# Designing a nanobody against a charged helical face of mycothiol acetyltransferase

An exposed aspartate, with an arginine right beside it on the same helix, is the most distinctive feature of this site. The target is mycothiol acetyltransferase, which catalyses the last step in making mycothiol, a protective thiol of actinobacteria. The binder is a nanobody (VHH). Everything below, structures and outcomes alike, is computed; nothing has been measured.

Target sequence: MWIERLDASHALAYRELMLEAYDRHPQAFTSSVRERAAMPLQWWESRLTSKLDVVFGAFEEGKLAGIVGLAFEPREKARHKATLFGMYVSANVRQRGLGVQLVEAVLAQARAHQGLRLIKLTVTAGNDAAFNLYRRCGFIQFGLEPMAVRVGEEYFDKIHMWREL

Starting nanobody sequence: QVQLVESGGGLVRPGGSLRLSCAASGSSLTFNAMGWYRQAPGKQRELVARIFIYGSTDYADSVKGRFTISRDNAKNAVYLQMNSLKPEDTAVYYCNARNYYNGLKEYWGQGTQVTVSS

Structure prediction before any mutation:
């Protein structure tokens, strides 16, 4: 088991795991599997080579088993903030605590980033496992976004959380 | 043209076992997800089990521990081993497959009847 920053060579594995995540947990992500499946491989490559994003992958027995991203703000007044996004751990993962390790990798990257003061994220209301994981990593709820995503005929709220670095 | 052909349904006594098979034809691409849905008379179609290309699985709560889904990517086939069958498992079982190669594409089989009865 190891964690490393992904690059363009990982784009296919990254795409497949994210599409699994969107399909499996549609309420957990703002993007739909339909929208993202329509993106060409070059789009996924560009996500992994962006100067405004860092994506980490966790590997188990050589296979990509977990992912998480950190998005930086490009505008001067917001550049002290970043957003944790796109977190998913495959159900096949046998190693415990992979989610915490991925968040810790994001925190380490954020601390190394000059001028960054906080990280924020969202988690779907009712996802207690993810909420508690983030709380254990020092994140605190600061808001509730009503009707944040619609899946079919149902609406789901999102909990907004943040952490000072 | 993609076709999904189910087999292995039938009549079985409570406590018995069946193995459903579904083979795809008309596609050279491995499906990203394959699975089984079921529909009993007067009820909505529901997910029974689904397996993704890397082996990640979903199961309905009502079948956990009794049913096992597996796939053969080289054959574009999916299997559902159904053990400890109950009358409540009686339904038409539909094979489902999804491909993300060029947008989301979803395919359904015609269904196979499973009847669990004394």
């Amino acid at each position: 088991m190891w964690i490393e920053r992904l690059d363009a060579s990982h784009a296919l594995a990254y795409r497949e795991l994210m599409l699994e995540a969107y399909d499996r947990h549609p309420q957990a992500f703002t993007s739909s599997v339909r929208e993202r499946a329509a993106m060409p491989l070059q789009w996924w490559e560009s996500r992994l080579t962006s100067k405004l994003d860092v994506v980490f992958g966790a590997f188990e027995e050589g296979k990509l088993a977990g992912i998480v991203g950190l998005a930086f703000e490009p505008r001067e007044k917001a550049r002290h903030k970043a957003t944790l996004f796109g977190m998913y751990v495959s159900a096949n993962v046998r190693q415990r605590g992979l989610g915490v390790q991925l968040v810790e990798a994001v925190l380490a990257q954020a601390r190394a980033h000059q001028g960054l003061r906080l990280i924020k994220l969202t988690v779907t209301a009712g996802n207690d496992a993810a909420f508690n994981l983030y709380r254990r990593c020092g994140f605190i709820q600061f808001g509730l976004e009503p009707m944040a995503v619609r899946v079919g005929e149902e609406y789901f709220d999102k909990i907004h959380m943040w952490r000072e670095l | 043209q993609v076709q999904l052909v189910e087999s292995g349904g039938g009549l079985v006594r409570p406590g018995g076992s069946l193995r459903l098979s579904c083979a795809a034809s008309g596609s050279s691409l491995t499906f990203n997800a394959m699975g089984w849905y079921r529909q009993a008379p007067g009820k909505q179609r529901e997910l029974v089990a689904r397996i993704f290309i890397y082996g990640s699985t979903d199961y309905a709560d009502s079948v956990k521990g009794r049913f096992t889904i597996s796939r053969d990517n080289a054959k574009n086939a999916v299997y559902l081993q159904m053990n400890s069958l109950k009358p409540e498992d009686t339904a038409v079982y539909y094979c489902n497959a999804r491909n993300y190669y060029n947008g989301l594409k979803e395919y359904w089989g015609q269904g196979t009847q499973v009847t669990v009865s004394s």

Residues are numbered sequentially along each chain, not by an antibody scheme. The aspartate is the target's D23 and its neighbour is R24. E16 and E20 add more negative charge, while L19 and V33 offer greasy surface.

In the starting model, the binder meets this patch with two loops. From CDR2, F52 packs against E20, D23 and R24, Y54 reaches E16, S56 hydrogen-bonds to E20 and R24, and D58 forms a salt bridge with R24. From CDR3, R98 forms a salt bridge with D23, Y100 packs on L19, D23 and V33, and G103 pairs backbone to backbone with A37. Each candidate below is compared with the incumbent, the best design so far.

## Y101D

The first candidate makes one replacement in CDR3, Y101D. In this variant, the interaction with the target is predicted to be strengthened, by a clear margin, and it becomes the incumbent. Y101 sits at the edge of the interface, only just within reach of the target's R15, and D101 is no closer. The contacts therefore say little, but a negative charge near a positive arginine is a plausible source of the gain.

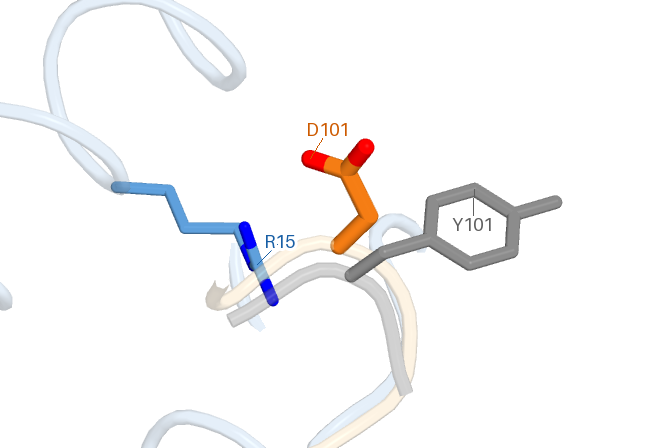
Close-up of Y101D near target residue R15, with the old side chain gray, the new one orange and the target blue. The close-ups each come from a single predicted structure, whose polar contacts are dashed; only those that persist from model to model count as bonds in the text.

## G103N

The next replacement is G103N, also in CDR3. Our model suggests that it greatly hinders recognition of the target, so the incumbent stays. G103 touches the target through its backbone alone, in a hydrogen bond with the backbone of A37. The model can't place the N103 variant reliably, so its contacts are unknown. Glycine has no side chain, and asparagine may simply bring too much bulk to a close backbone contact.

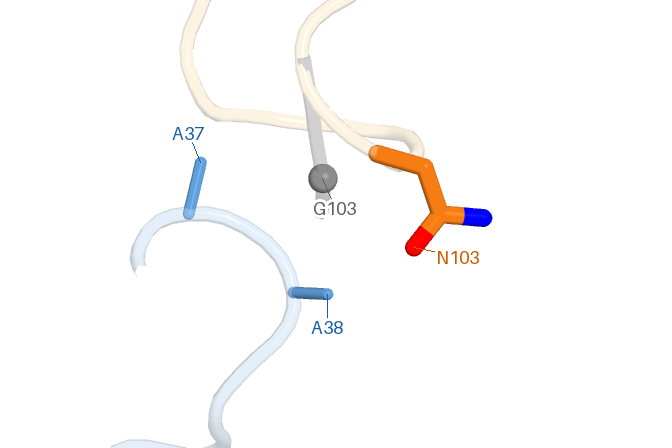
Close-up of G103N, the variant laid onto the earlier design's pose, with target residues A37 and A38.

## Y54S

This candidate carries Y54S, in the middle of CDR2. The predicted grip of the Y54S variant on the target tightens by a large margin, and it becomes the incumbent. Y54 packs on E16, hydrogen-bonds to it, and makes a backbone hydrogen bond to N92. S54 gives all of that up for one hydrogen bond to E20. By contact count this looks like a loss, so the list doesn't explain the size of the gain. One possibility is that a small polar residue suits this acidic stretch better than a bulky ring.

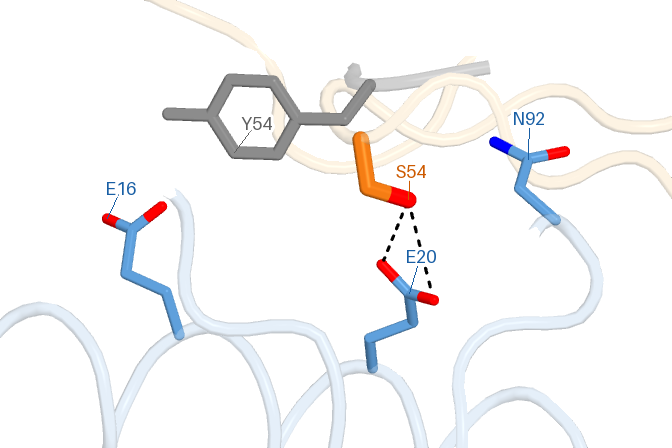
Close-up of Y54S with target residues E16, E20 and N92.

## T30P, N99D and D101Y

Three replacements arrive together: T30P in CDR1, and N99D and D101Y in CDR3. The last puts back the original tyrosine. In this variant, the interaction with the target is predicted to be severely weakened, and the incumbent stays. T30 and N99 have no steady target contact beforehand, while D101 makes a backbone hydrogen bond to R15. No reliable pose comes out for the triple variant. Losing the acid near R15 may contribute, but the three changes can't be separated.

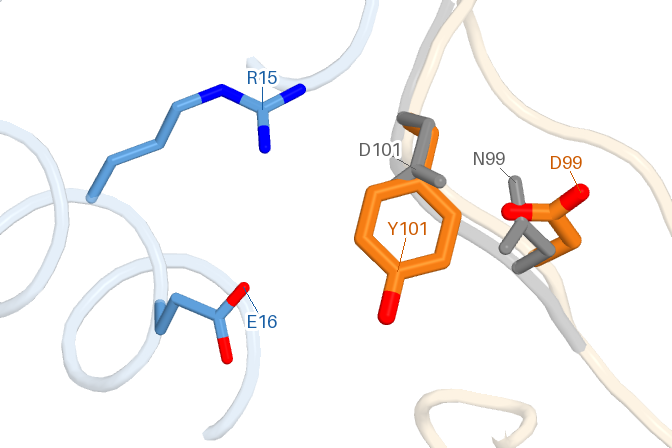
Close-up of N99D and D101Y, the variant laid onto the earlier design's pose, with target residues R15 and E16.

## F52Y, R98W and Y100E

This candidate changes three contact residues at once: F52Y in CDR2, with R98W and Y100E in CDR3. Our model suggests that the combination strongly hinders recognition of the target, so the incumbent stays. In the incumbent, F52 packs on E20, D23 and R24; R98 holds D23 by a salt bridge; and Y100 packs on L19, D23 and V33 while hydrogen-bonding to D23. The variant has no trustworthy pose. On charge alone, R98W removes D23's positive partner and Y100E adds a negative charge beside it, though neither can be blamed individually.

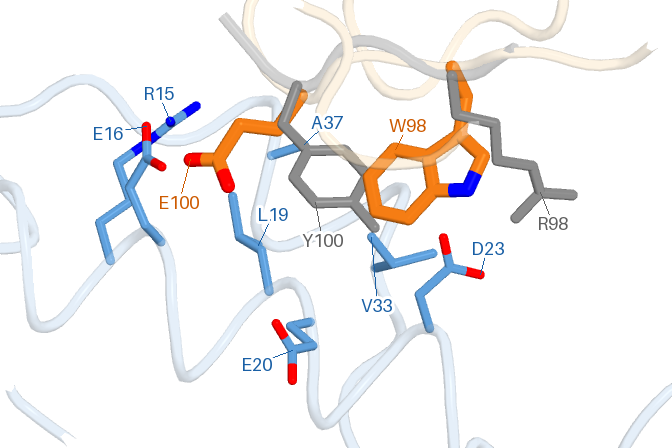
Close-up of R98W and Y100E, the variant laid onto the earlier design's pose, with target residues R15, E16, L19, E20, D23, V33 and A37.

## S28T, F52Y and S54F

Here S28T in CDR1 is joined by F52Y and S54F in CDR2. The predicted grip of this variant on the target loosens severely, and the incumbent stays. Position 28 has no steady contact before or after. Y52 keeps the packing of F52 on E20, D23 and R24. The visible change is at 54, where S54's hydrogen bond to E20 disappears and F54 makes a backbone hydrogen bond to N92 instead. Phenylalanine can't replace serine's polar contact, which makes S54F a suspect, but the trio isn't resolved.

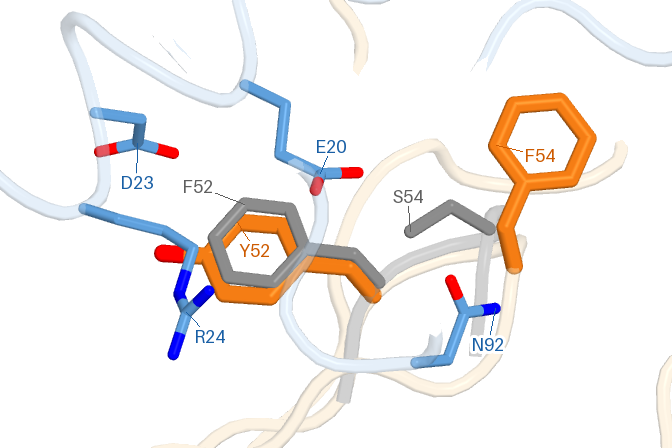
Close-up of F52Y and S54F with target residues E20, D23, R24 and N92.

## A33V

A33V is a small hydrophobic replacement in CDR1. In this variant, the interaction with the target is predicted to be preserved, with no meaningful change, and the incumbent stays. Both A33 and V33 sit at the fringe of D23. The neighbouring binder residue N32 picks up a hydrogen bond to E16, yet that brings no predicted gain. With so little contact at position 33, an extra bit of greasy bulk seems to matter little.

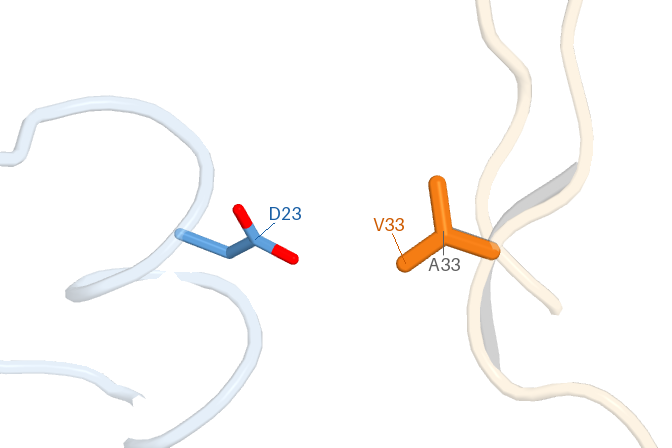
Close-up of A33V with target residue D23.

## I53A

I53A trims a CDR2 side chain. Our model suggests that it doesn't appreciably affect recognition of the target, and the incumbent stays. I53 only grazes E16, and A53 has no steady contact at all. Nearby, D58 gains packing on R24 while S56 loses its own. Isoleucine's greasy side chain has little to offer a charged glutamate, which may be why its loss costs nothing.

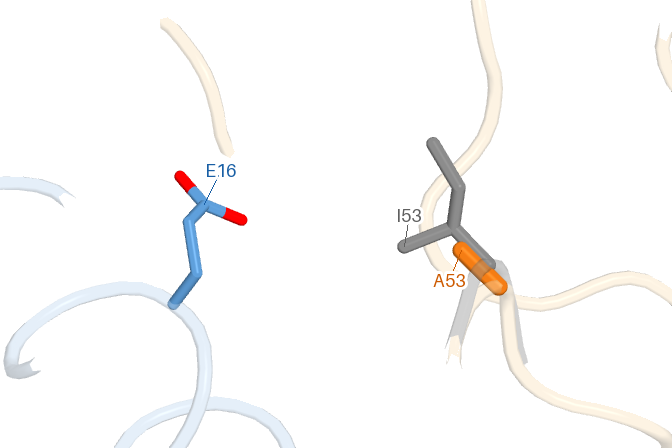
Close-up of I53A with target residue E16.

## N32S, I53L and E106D

This candidate combines N32S in CDR1, I53L in CDR2 and E106D in CDR3. The predicted grip of the variant on the target tightens clearly, and it becomes the incumbent. S32 hydrogen-bonds to E16, which N32 only grazes. L53 stays at the margin, near E16 and K63, and position 106 makes no steady contact either way. Elsewhere, R50 now packs on D23, D58 packs on R24 and L104 packs on V33, while R98 loses its packing on D23. The gain belongs to the set; no single replacement can claim it.

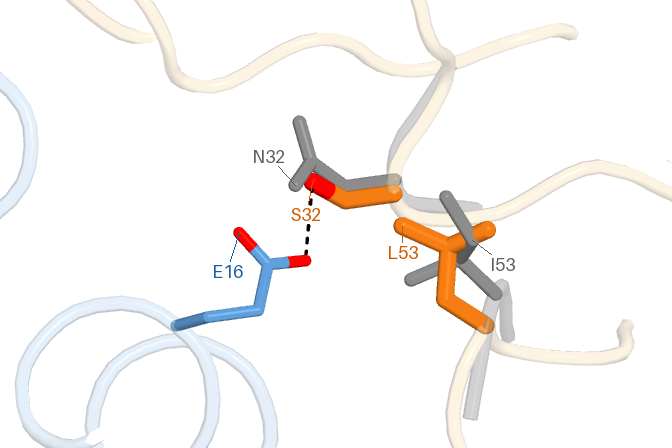
Close-up of N32S and I53L with target residue E16.

## N102S

N102S swaps one small polar residue for another in CDR3. In this variant, the interaction with the target is predicted to be preserved, so the incumbent stays. N102 just reaches A37, and S102 has no steady contact. Little is there to lose, which fits the flat result.

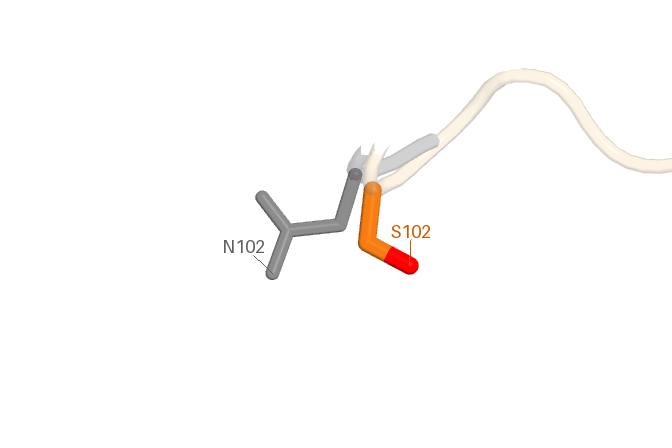
Close-up of N102S, where no target residue is close enough to be drawn.

## D58E

D58E keeps the negative charge in CDR2 but lengthens the side chain. Our model suggests that it hinders recognition of the target, clearly though not drastically, and the incumbent stays. D58 packs on R24 and forms a salt bridge with it; E58 is left with only marginal contact. R50 also loses its packing on D23. Charge alone evidently isn't enough here, and the larger side chain may fit less well.

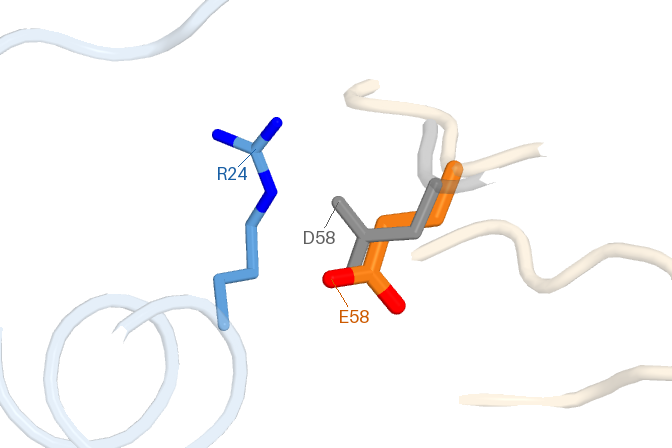
Close-up of D58E with target residue R24.

## R50S

R50S replaces a charged CDR2 residue with a small neutral one. The predicted grip of the variant on the target loosens severely, and the incumbent stays. R50 forms a salt bridge with D23, packs on it, and hydrogen-bonds to its backbone; S50 has no steady contact. D58's packing on R24 and L104's on V33 go too. The lost positive charge opposite D23 is the likeliest reason.

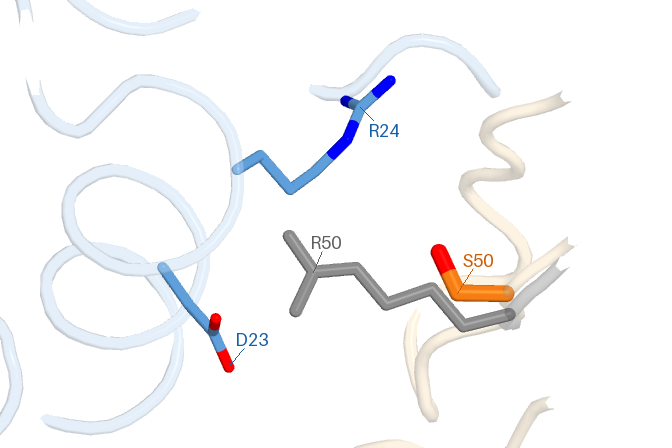
Close-up of R50S with target residues D23 and R24.

## F52I

F52I exchanges an aromatic ring in CDR2 for a branched aliphatic side chain. In this variant, the interaction with the target is predicted to be severely weakened, and the incumbent stays. F52 packs on E20, D23 and R24, whereas I52 keeps E20 and R24 but loses D23. Hydrogen bonds from S32 to E16 and from S56 to E20 vanish, as does D58's packing on R24. The flat aromatic surface seems hard to replace with an aliphatic one.

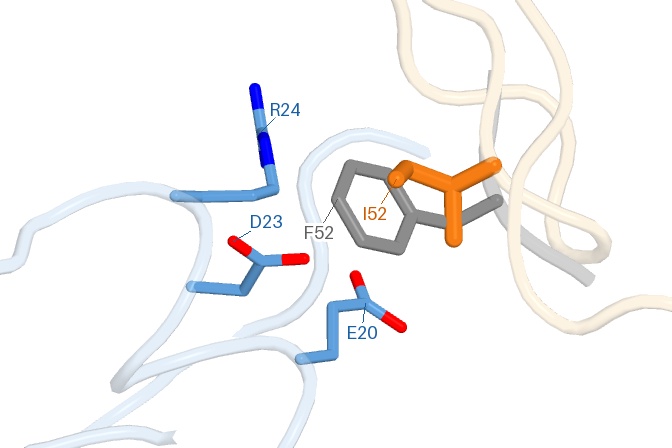
Close-up of F52I with target residues E20, D23 and R24.

## L53F

L53F puts an aromatic ring at the edge of CDR2. Our model suggests that it strongly hinders recognition of the target, so the incumbent stays. L53 only skims E16 and K63, and F53 has no steady contact. So small a loss doesn't explain so large a drop; the ring's bulk may be poorly tolerated.

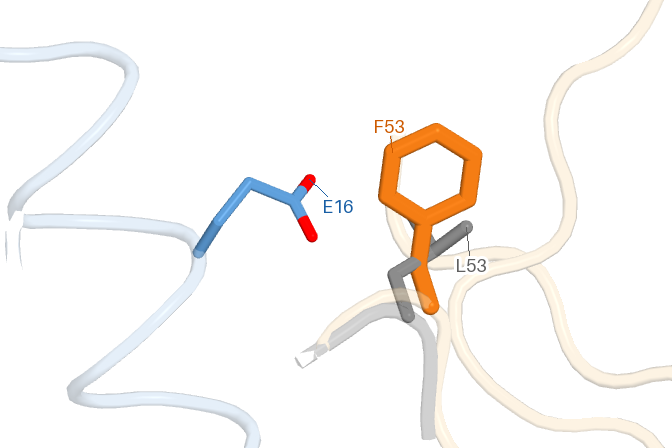
Close-up of L53F with target residue E16.

## S32R, D58Y and Y100F

This candidate joins S32R in CDR1, D58Y in CDR2 and Y100F in CDR3. The predicted grip of the variant on the target loosens severely, and the incumbent stays. S32 hydrogen-bonds to E16, D58 forms a salt bridge with R24, and Y100 both packs on L19, D23 and V33 and hydrogen-bonds to D23. The new pose is too uncertain to read. D58Y does remove the charge that pairs with R24, but the damage can't be divided among the three.

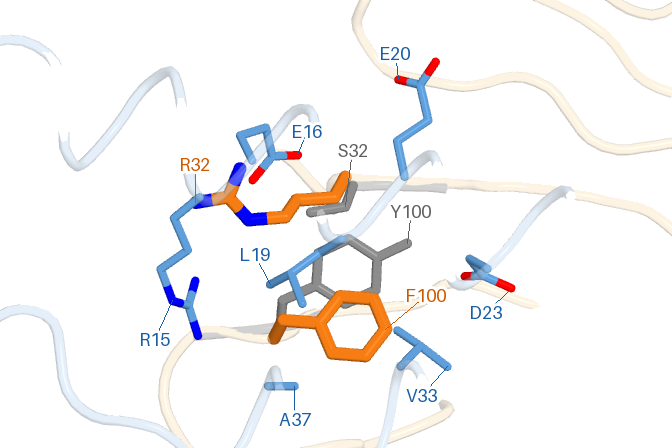
Close-up of S32R and Y100F, the variant laid onto the earlier design's pose, with target residues R15, E16, L19, E20, D23, V33 and A37.

## D58Y

Here D58Y stands alone. In this variant, the interaction with the target is predicted to be weakened, plainly but not drastically, and the incumbent stays. Y58 only brushes R24, without the packing or salt bridge of D58. R50 also loses its packing on D23 and its hydrogen bond to that residue's backbone. A neutral, bulky tyrosine is a poor stand-in for a compact acid facing an arginine.

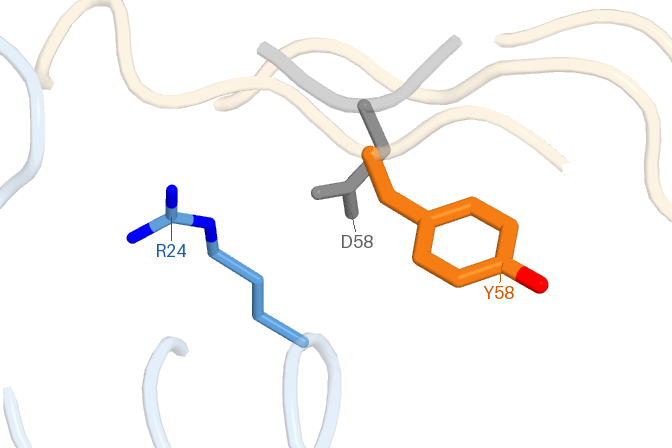
Close-up of D58Y with target residue R24.

## The final design

The best design overall is the N32S, I53L and E106D candidate, which also carries Y101D and Y54S. It is predicted to bind far better than the starting nanobody, and its modelled interface is confident.

Final nanobody sequence: QVQLVESGGGLVRPGGSLRLSCAASGSSLTFSAMGWYRQAPGKQRELVARIFLSGSTDYADSVKGRFTISRDNAKNAVYLQMNSLKPEDTAVYYCNARNYDNGLKDYWGQGTQVTVSS

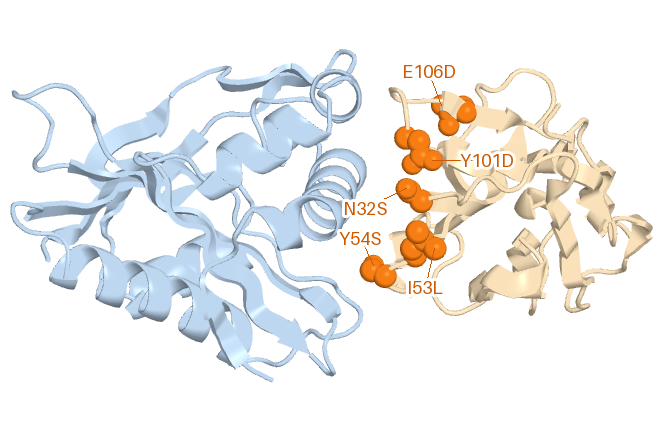
The whole final complex, with the target pale blue, the binder pale orange and the side chains that differ from the start shown as orange spheres.

## What this target wants from a binder

The predictions favor charge matched to the helix. D23 wants positive partners: R50 is strongly supported by its own test, while R98 makes a salt bridge but was replaced only within a group. R24 wants a compact acid, since both glutamate and tyrosine do worse at position 58.

Position 52 favors an aromatic ring over isoleucine; tyrosine there was never tested alone. Y100 combines packing on L19 and V33 with a hydrogen bond to D23, so it is sensible to keep, though its replacements came only in groups. G103 should stay glycine, given how badly asparagine fares.

Near E16 and E20, small polar residues look best. Serine at 54 is strongly favored over tyrosine, and serine at 32 belongs to a successful set. Position 53 accepts small or aliphatic side chains but not phenylalanine. An acid at 101, near R15, is favored over tyrosine. Positions 33 and 102 tolerate the modest changes tried.

What to avoid, then, is losing the charges that face D23 and R24, adding aromatic bulk at 53 or 54, and putting a side chain at 103.